Client: The target is a carbohydrate esterase 2 N-terminal domain-containing protein from Xanthomonadales.

Target sequence: MTFVITQNQTGPLPLKIPFTAPISGDVTIAFSGTCWSSTVNNPGGVEVFLDGKSLGKALLFFNNTTQHQALPTQFFAVNLGEGQHTITLQAISSTVLSDRNDFFSLWIVD

Starting minibinder: SKREALREFKRVWREALALVDAGDLRAHERKARKIRRVLERVERIPADSEELAFQEFDARLLFFFLRILYRRARRRQRRAASGGQ

Modelled complex:
Amino acid sequence: MTFVITQNQTGPLPLKIPFTAPISGDVTIAFSGTCWSSTVNNPGGVEVFLDGKSLGKALLFFNNTTQHQALPTQFFAVNLGEGQHTITLQAISSTVLSDRNDFFSLWIVD
Amino acid sequence: SKREALREFKRVWREALALVDAGDLRAHERKARKIRRVLERVERIPADSEELAFQEFDARLLFFFLRILYRRARRRQRRAASGGQ
Repeated sequence: MTFVITQNQTGPLPLKIPFTAPISGDVTIAFSGTCWSSTVNNPGGVEVFLDGKSLGKALLFFNNTTQHQALPTQFFAVNLGEGQHTITLQAISSTVLSDRNDFFSLWIVD
Repeated sequence: SKREALREFKRVWREALALVDAGDLRAHERKARKIRRVLERVERIPADSEELAFQEFDARLLFFFLRILYRRARRRQRRAASGGQ
């Protein structure tokens, strides 16, 4: 089963996406998106947080400064507590760029 | 109105939650069909405020979690029926 939290939501990062879990439970959060870089010959990417705690990162290596690139889709197993939650999507460094031509999606999968 | 449909959604959702908690999965399945119809009505009426748009998002998430609870309860009943093997 899949619930769409957001789909093709545009940048720029950071993005904060609130939702309320009606019960506690174990689910998977899936993430996809794009970004680009102001520098080359370096890794970059996007970090995904749940309520301020890092779930992990989607990483890329950047060979140019001109292309929006698709991040590898990430899946995070989480135990959601009942109540309000916020997912934060954040560039992992100042060299990771995003704008209205970058698209981000989040799902809950069970 | 969308606000009235959202109120009905929450009422029916609470009833369905009580049925899955009680293990009455047949009654829950009937109630879940009603919840889907109410949710579809909510979705057809445009949200004219951010508040109503968020309440609709919340209703979809409530329904999603209700389906998770049902699947877990149904799995527990099948295990009990097979003698817990």

Consultant: All structures and binding changes here are computed predictions, not measurements.

Client: Binder Phe65 touches target Pro22, Ile23 and Val27, and binder Arg67 touches target Met1. With F65M/R67M, does the binder become less sticky?

Consultant: Yes, it is predicted to be less sticky. No reliable bound arrangement emerges, and this design alone cannot separate the two substitutions.

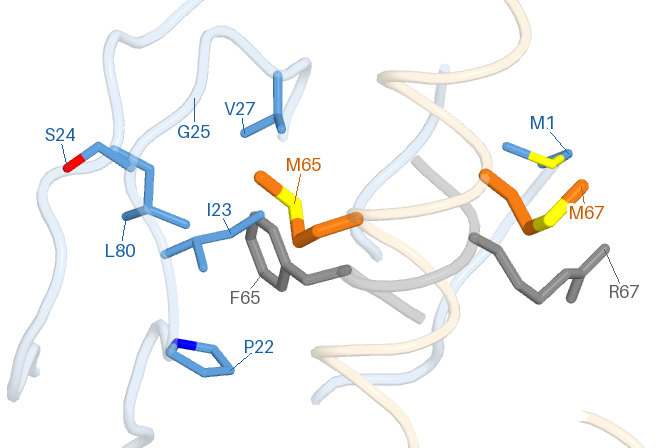
F65M/R67M near target Met1, Pro22, Ile23 and Val27, with old side chains gray, new ones orange and target residues blue. These views use one predicted model apiece and draw its polar contacts as dashes; the discussion ignores those that don't recur across predictions.

Client: Binder Leu61 rests against target Phe3 and Phe19. Does L61F show enhanced affinity over the baseline, still the starting design?

Consultant: No, predicted affinity is greatly diminished, and the binder's placement is uncertain. A bulky ring may not fit beside those two target aromatics.

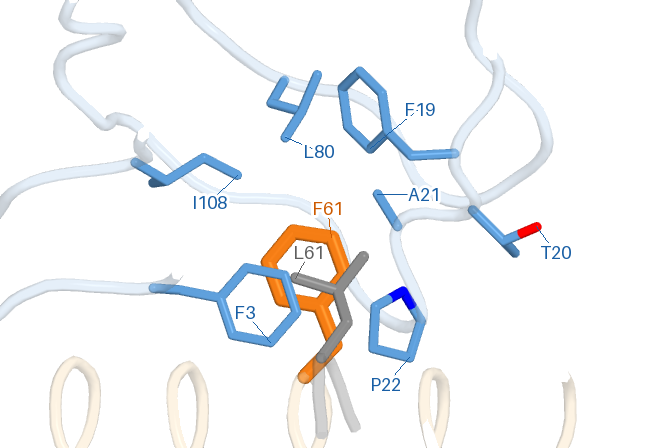
L61F beside target Phe3 and Phe19.

Client: Binder Arg60 lies against target Phe3. Is it true that R60L leaves binding unaffected?

Consultant: No, predicted binding drops sharply, with no clear docking position. Arginine can lay its flat, charged tip against an aromatic ring, which may be what leucine lacks.

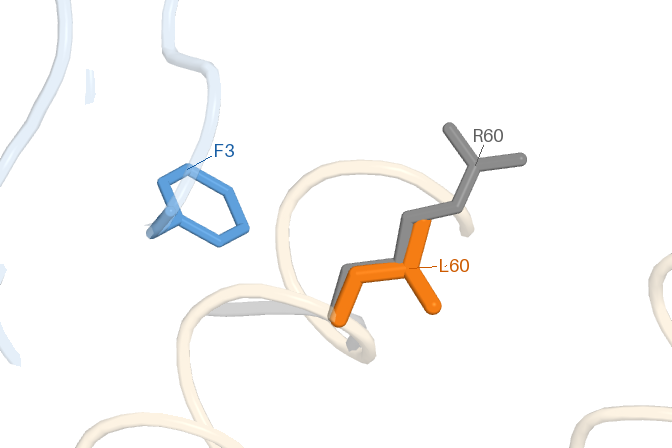
R60L overlaid on the baseline pose, with target Phe3.

Client: Describe the change in affinity from F65M alone, at the binder's contact with target Pro22, Ile23 and Val27.

Consultant: Predicted affinity falls steeply, and the complex is poorly defined. This nonpolar patch probably suits a broad, rigid ring better than a flexible chain.

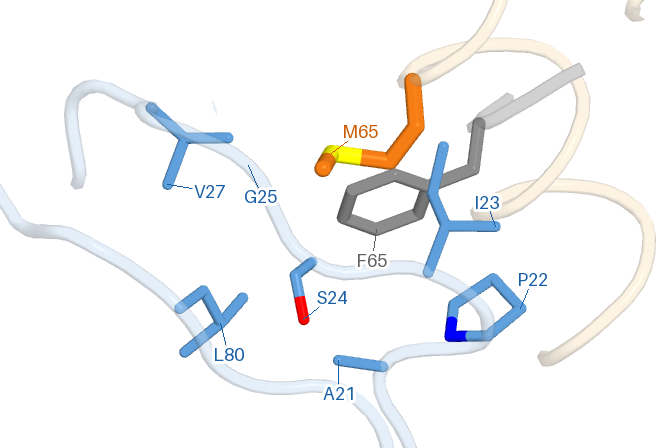
F65M near target Pro22, Ile23 and Val27.

Client: What happens if we go with R60W, where the binder's arginine meets target Phe3?

Consultant: Modelled binding gets much weaker, without a dependable pose. Offering the target a second ring is evidently not enough; arginine's charge or flexibility may matter.

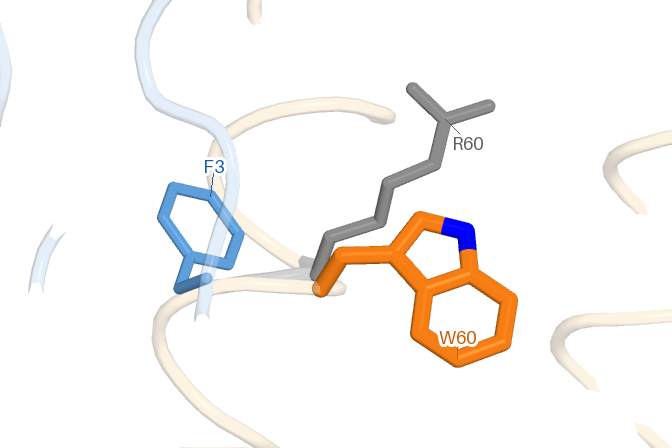
R60W superimposed on the baseline pose, beside target Phe3.

Client: Binder Phe64 contacts target Met1, Thr2, Phe3 and Ile108. If the binder carried F64I, would binding get stronger?

Consultant: No, it is expected to weaken greatly instead. The new contacts are uncertain, but short, branched isoleucine probably cannot span these strand residues.

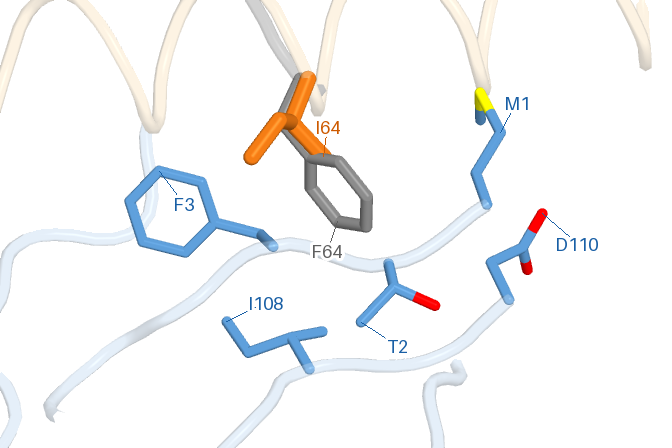
F64I on the baseline pose, with target Met1, Thr2, Phe3 and Ile108.

Client: Binder Arg71 touches target Met1 and forms a salt bridge with target Asp110. Does R71H make the binder less sticky?

Consultant: Yes, far less sticky in the prediction, with no settled placement. Histidine is shorter and mostly neutral, so lost reach or charge could be responsible.

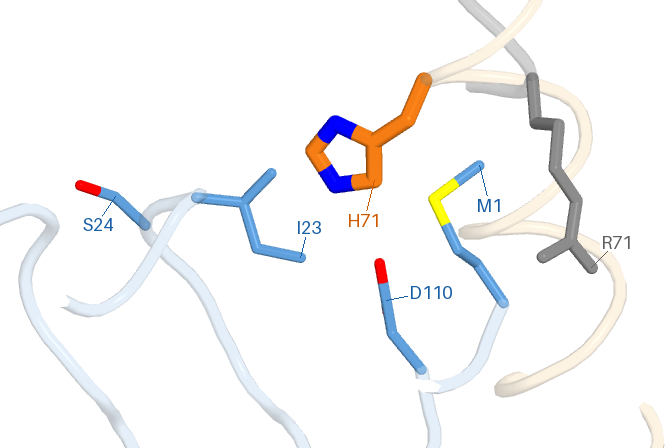
R71H near target Met1 and Asp110.

Client: Does F64M, replacing the binder's ring against target Met1, Thr2, Phe3 and Ile108, enhance affinity?

Consultant: No, computed affinity is much diminished, and the docking is unresolved. Methionine is long and nonpolar, but this surface seems to need a flat face.

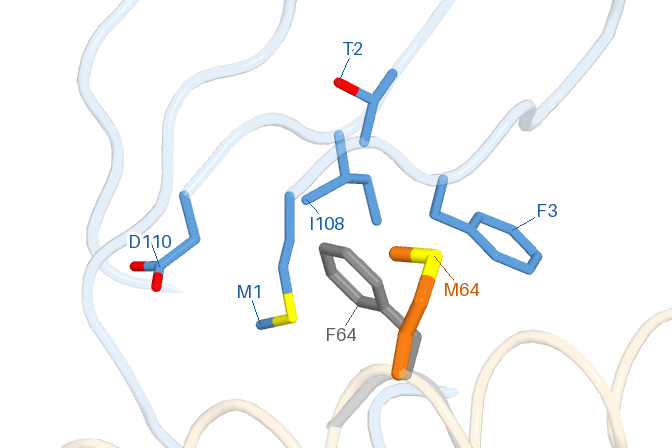
F64M overlaid on the baseline pose, near target Met1, Phe3 and Ile108.

Client: Binder Arg67 leans on target Met1. Would R67Q leave binding unaffected?

Consultant: No, predicted binding rises, and this design becomes the baseline. Gln67 keeps the contact with target Met1, perhaps suiting that nonpolar neighbor better because it is uncharged. Binder Arg71 loses its salt bridge to target Asp110, so that pairing appears dispensable.

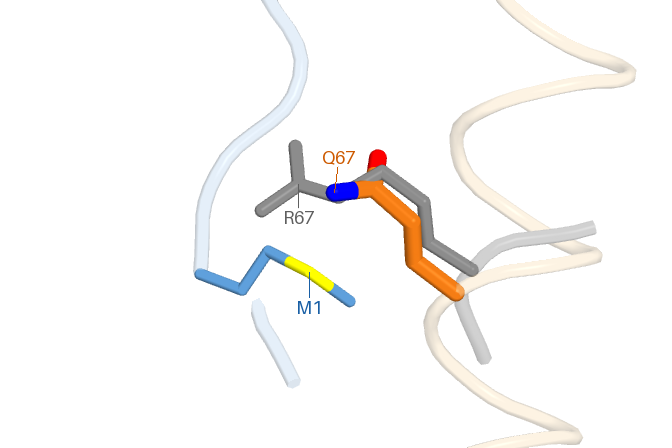
R67Q beside target Met1.

Client: Binder Asp58 only grazes target Thr20. How does affinity change with D58P?

Consultant: Predicted affinity falls heavily, leaving no trustworthy pose. Proline lacks the backbone hydrogen that helices use for bonding, so it probably distorts the binder's third helix, which carries most of the interface.

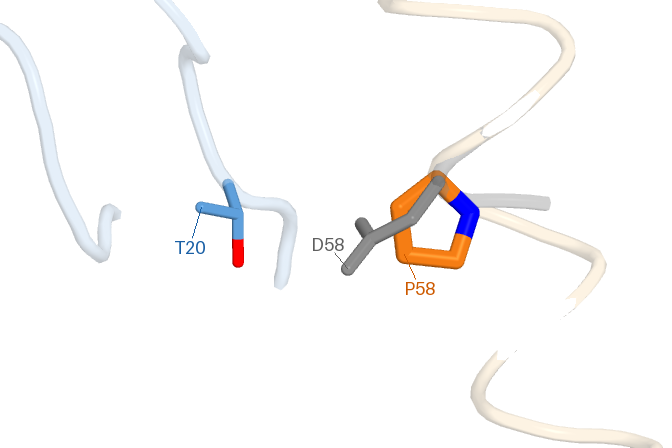
D58P on the baseline pose, near target Thr20.

Client: What happens with F64L, at the binder's contact with target Met1, Thr2, Phe3 and Ile108?

Consultant: Predicted binding gets far weaker, and the binder has no definite position. Leucine fares like isoleucine and methionine, suggesting that the ring's shape matters beyond its greasiness.

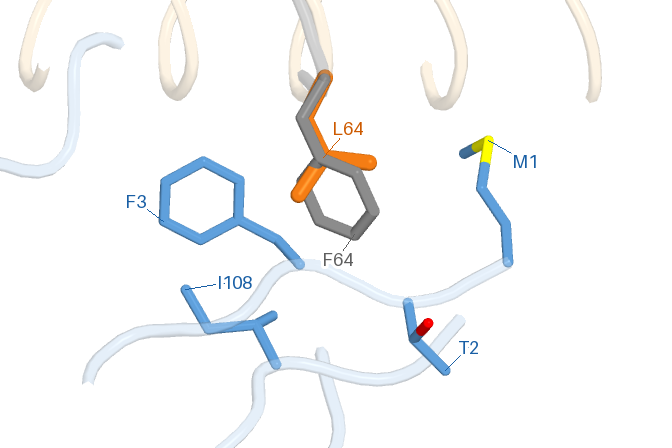
F64L superimposed on the baseline pose, with target Met1, Phe3 and Ile108.

Client: Binder Arg60 and Phe64 share target Phe3, and the latter also reaches target Met1, Thr2 and Ile108. Would R60M/F64L strengthen binding?

Consultant: No, modelled binding weakens severely, with no reliable contacts to inspect. F64L alone is already costly, so the effect of R60M is unclear.

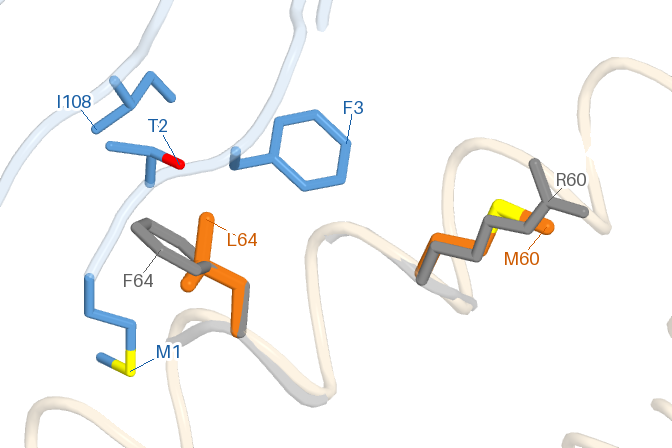
R60M/F64L on the baseline pose, near target Met1, Phe3 and Ile108.

Client: Binder Phe57 sits against target Phe3, Ile5 and Phe19, and binder Leu69 against target Ile23. Is the F57Y/L69P design less sticky?

Consultant: Yes, it is predicted to be much less sticky, and its placement is doubtful. Proline may kink the helix, or tyrosine's hydroxyl may sit poorly among nonpolar groups; neither effect is isolated.

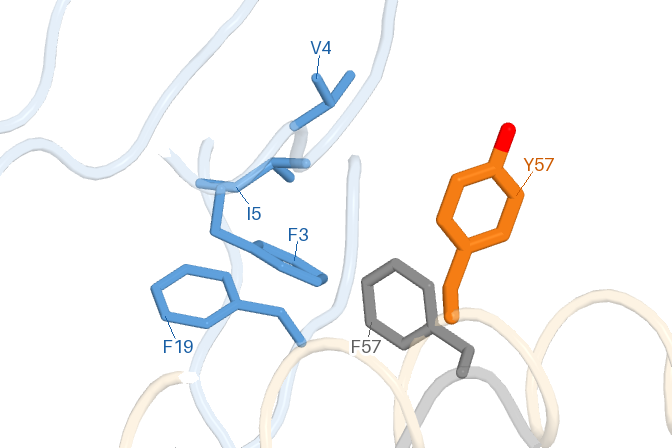
F57Y beside target Phe3, Ile5 and Phe19.

Client: Binder Arg72 hydrogen-bonds to the backbone of target Asp26 and forms a salt bridge with target Asp110. Does R72M enhance affinity?

Consultant: No, expected affinity is greatly diminished, with no convincing complex. Methionine can replace neither polar interaction, which likely explains the loss.

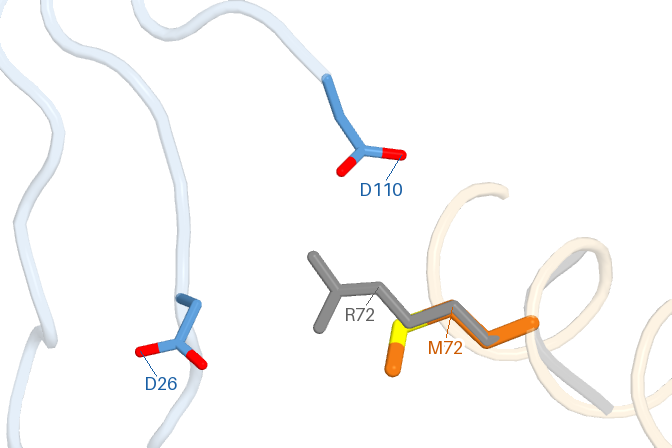
R72M overlaid on the baseline pose, with target Asp26 and Asp110.

Client: Binder Phe54 makes no consistent contact with the target. Is binding unaffected by F54K?

Consultant: No, predicted binding rises, and F54K joins R67Q in the baseline. Lys54 only brushes target Thr20, so direct contacts do not explain the gain. Lysine may simply suit an exposed position better.

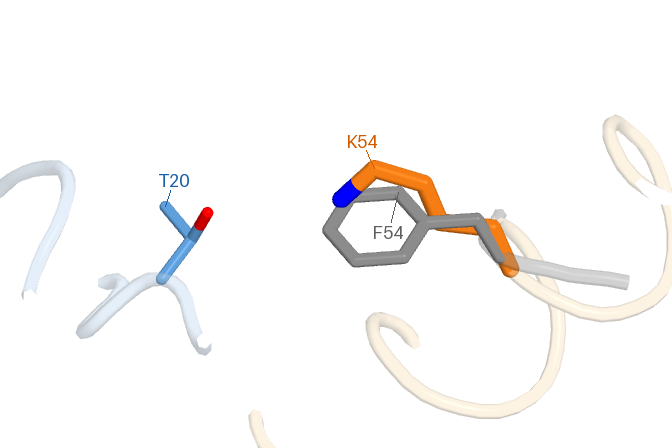
F54K near target Thr20.

Client: Binder Phe57 now touches target Phe3 and Ile5, while binder Phe64 still covers target Met1, Thr2, Phe3 and Ile108. Describe the effect of F57P/F64M.

Consultant: Predicted affinity falls sharply, and no pose is well supported. Two contacting rings disappear and proline may strain the helix, though F64M is damaging even alone.

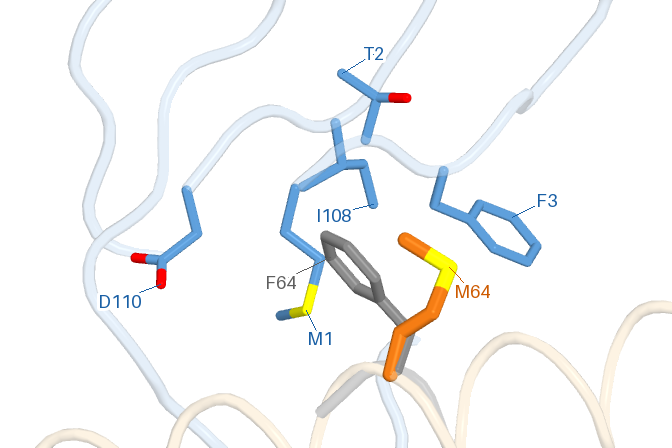
F64M on the baseline pose, beside target Met1, Phe3 and Ile108.

Client: What happens with F57P/R71M, which changes the binder's ring on target Phe3 and Ile5 and its arginine on target Met1?

Consultant: Computed binding gets much weaker, with the arrangement uncertain. Trading a contacting ring for proline is a plausible cause, but R71M could also contribute.

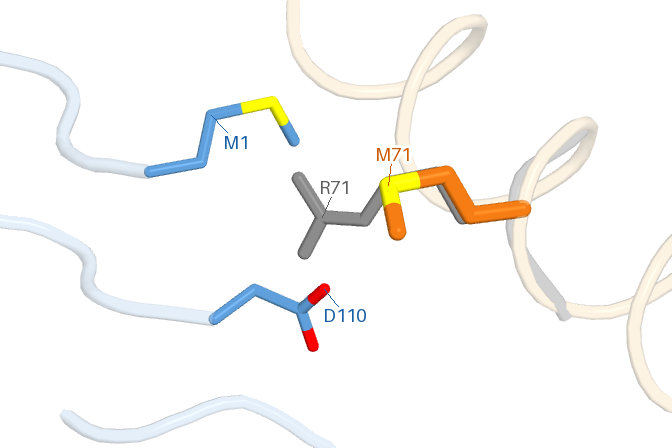
R71M superimposed on the baseline pose, with target Met1 and Asp110.

Client: Binder Asp21, in the first helix, has no stable target contact, and binder Leu62 rests on target Pro22. Would D21R/L62A make binding stronger?

Consultant: Yes, it is predicted to get much stronger, and both substitutions enter the baseline. Ala62 still meets target Pro22, while Arg21 just skims target Ile23. Binder Trp13 regains a contact with target Pro22 seen in the starting design, and binder Leu17 now meets target Ile23. The smaller alanine may let the first helix approach this target loop, but neither substitution can be credited alone.

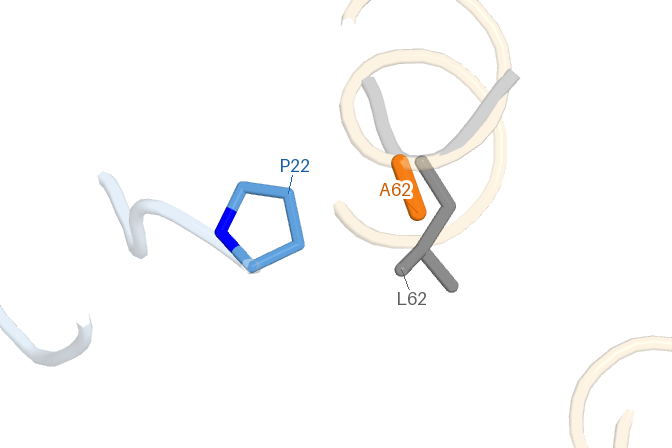
L62A beside target Pro22.

Client: Binder Arg60 and Leu61 both touch target Phe3. Does R60H/L61V make the binder less sticky?

Consultant: Yes, far less sticky by prediction. His60 and Val61 both still touch target Phe3, so the contacts do not explain the drop. The shorter side chains may fit less snugly.

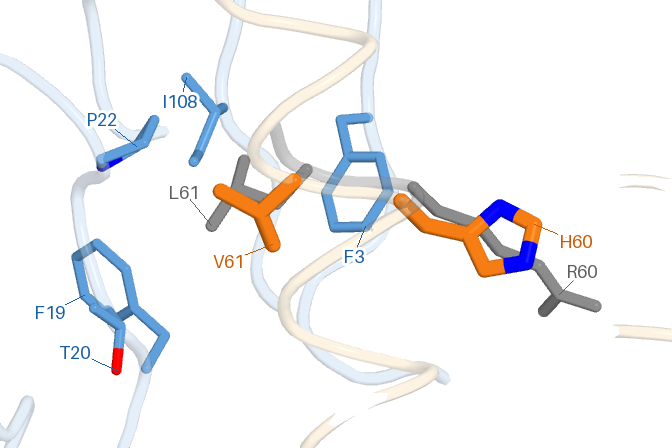
R60H/L61V near target Phe3 and Phe19.

Client: Which design ranks highest overall?

Consultant: The one carrying D21R/F54K/L62A/R67Q, which has a confidently modelled interface and is predicted to bind far better than the start.

Its sequence: SKREALREFKRVWREALALVRAGDLRAHERKARKIRRVLERVERIPADSEELAKQEFDARLAFFFLQILYRRARRRQRRAASGGQ

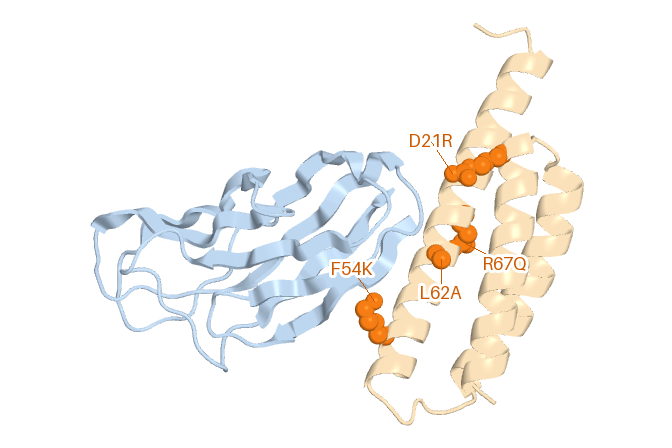
The whole final complex, with the target pale blue, the binder pale orange and the D21R/F54K/L62A/R67Q side chains as orange spheres.

Client: What does this target want from a binder?

Consultant: The predictions favor a largely nonpolar helical face with three aromatic rings: binder Phe57 on target Phe3, Ile5 and Phe19; binder Phe64 across target Met1, Thr2, Phe3 and Ile108; and binder Phe65 on target Pro22, Ile23 and Val27. The evidence is clearest for Phe64 and Phe65, since Phe57 only changes alongside other residues.

Around those rings, they favor keeping binder Leu61 and Arg60 against target Phe3, the long binder Arg71 against target Met1, and binder Arg72 for its polar bonds to target Asp26 and Asp110. Neutral glutamine is preferred to arginine at binder position 67, and lysine to phenylalanine at 54. The binder's small Ala62 and Arg21 are favored as a pair, with its Trp13 and Leu17 lying against the target's Pro22 and Ile23 loop.

The predictions argue against prolines in the third helix, nonaromatic replacements at binder positions 64 and 65, a bulky ring at 61, and giving up the arginines at 60, 71 and 72.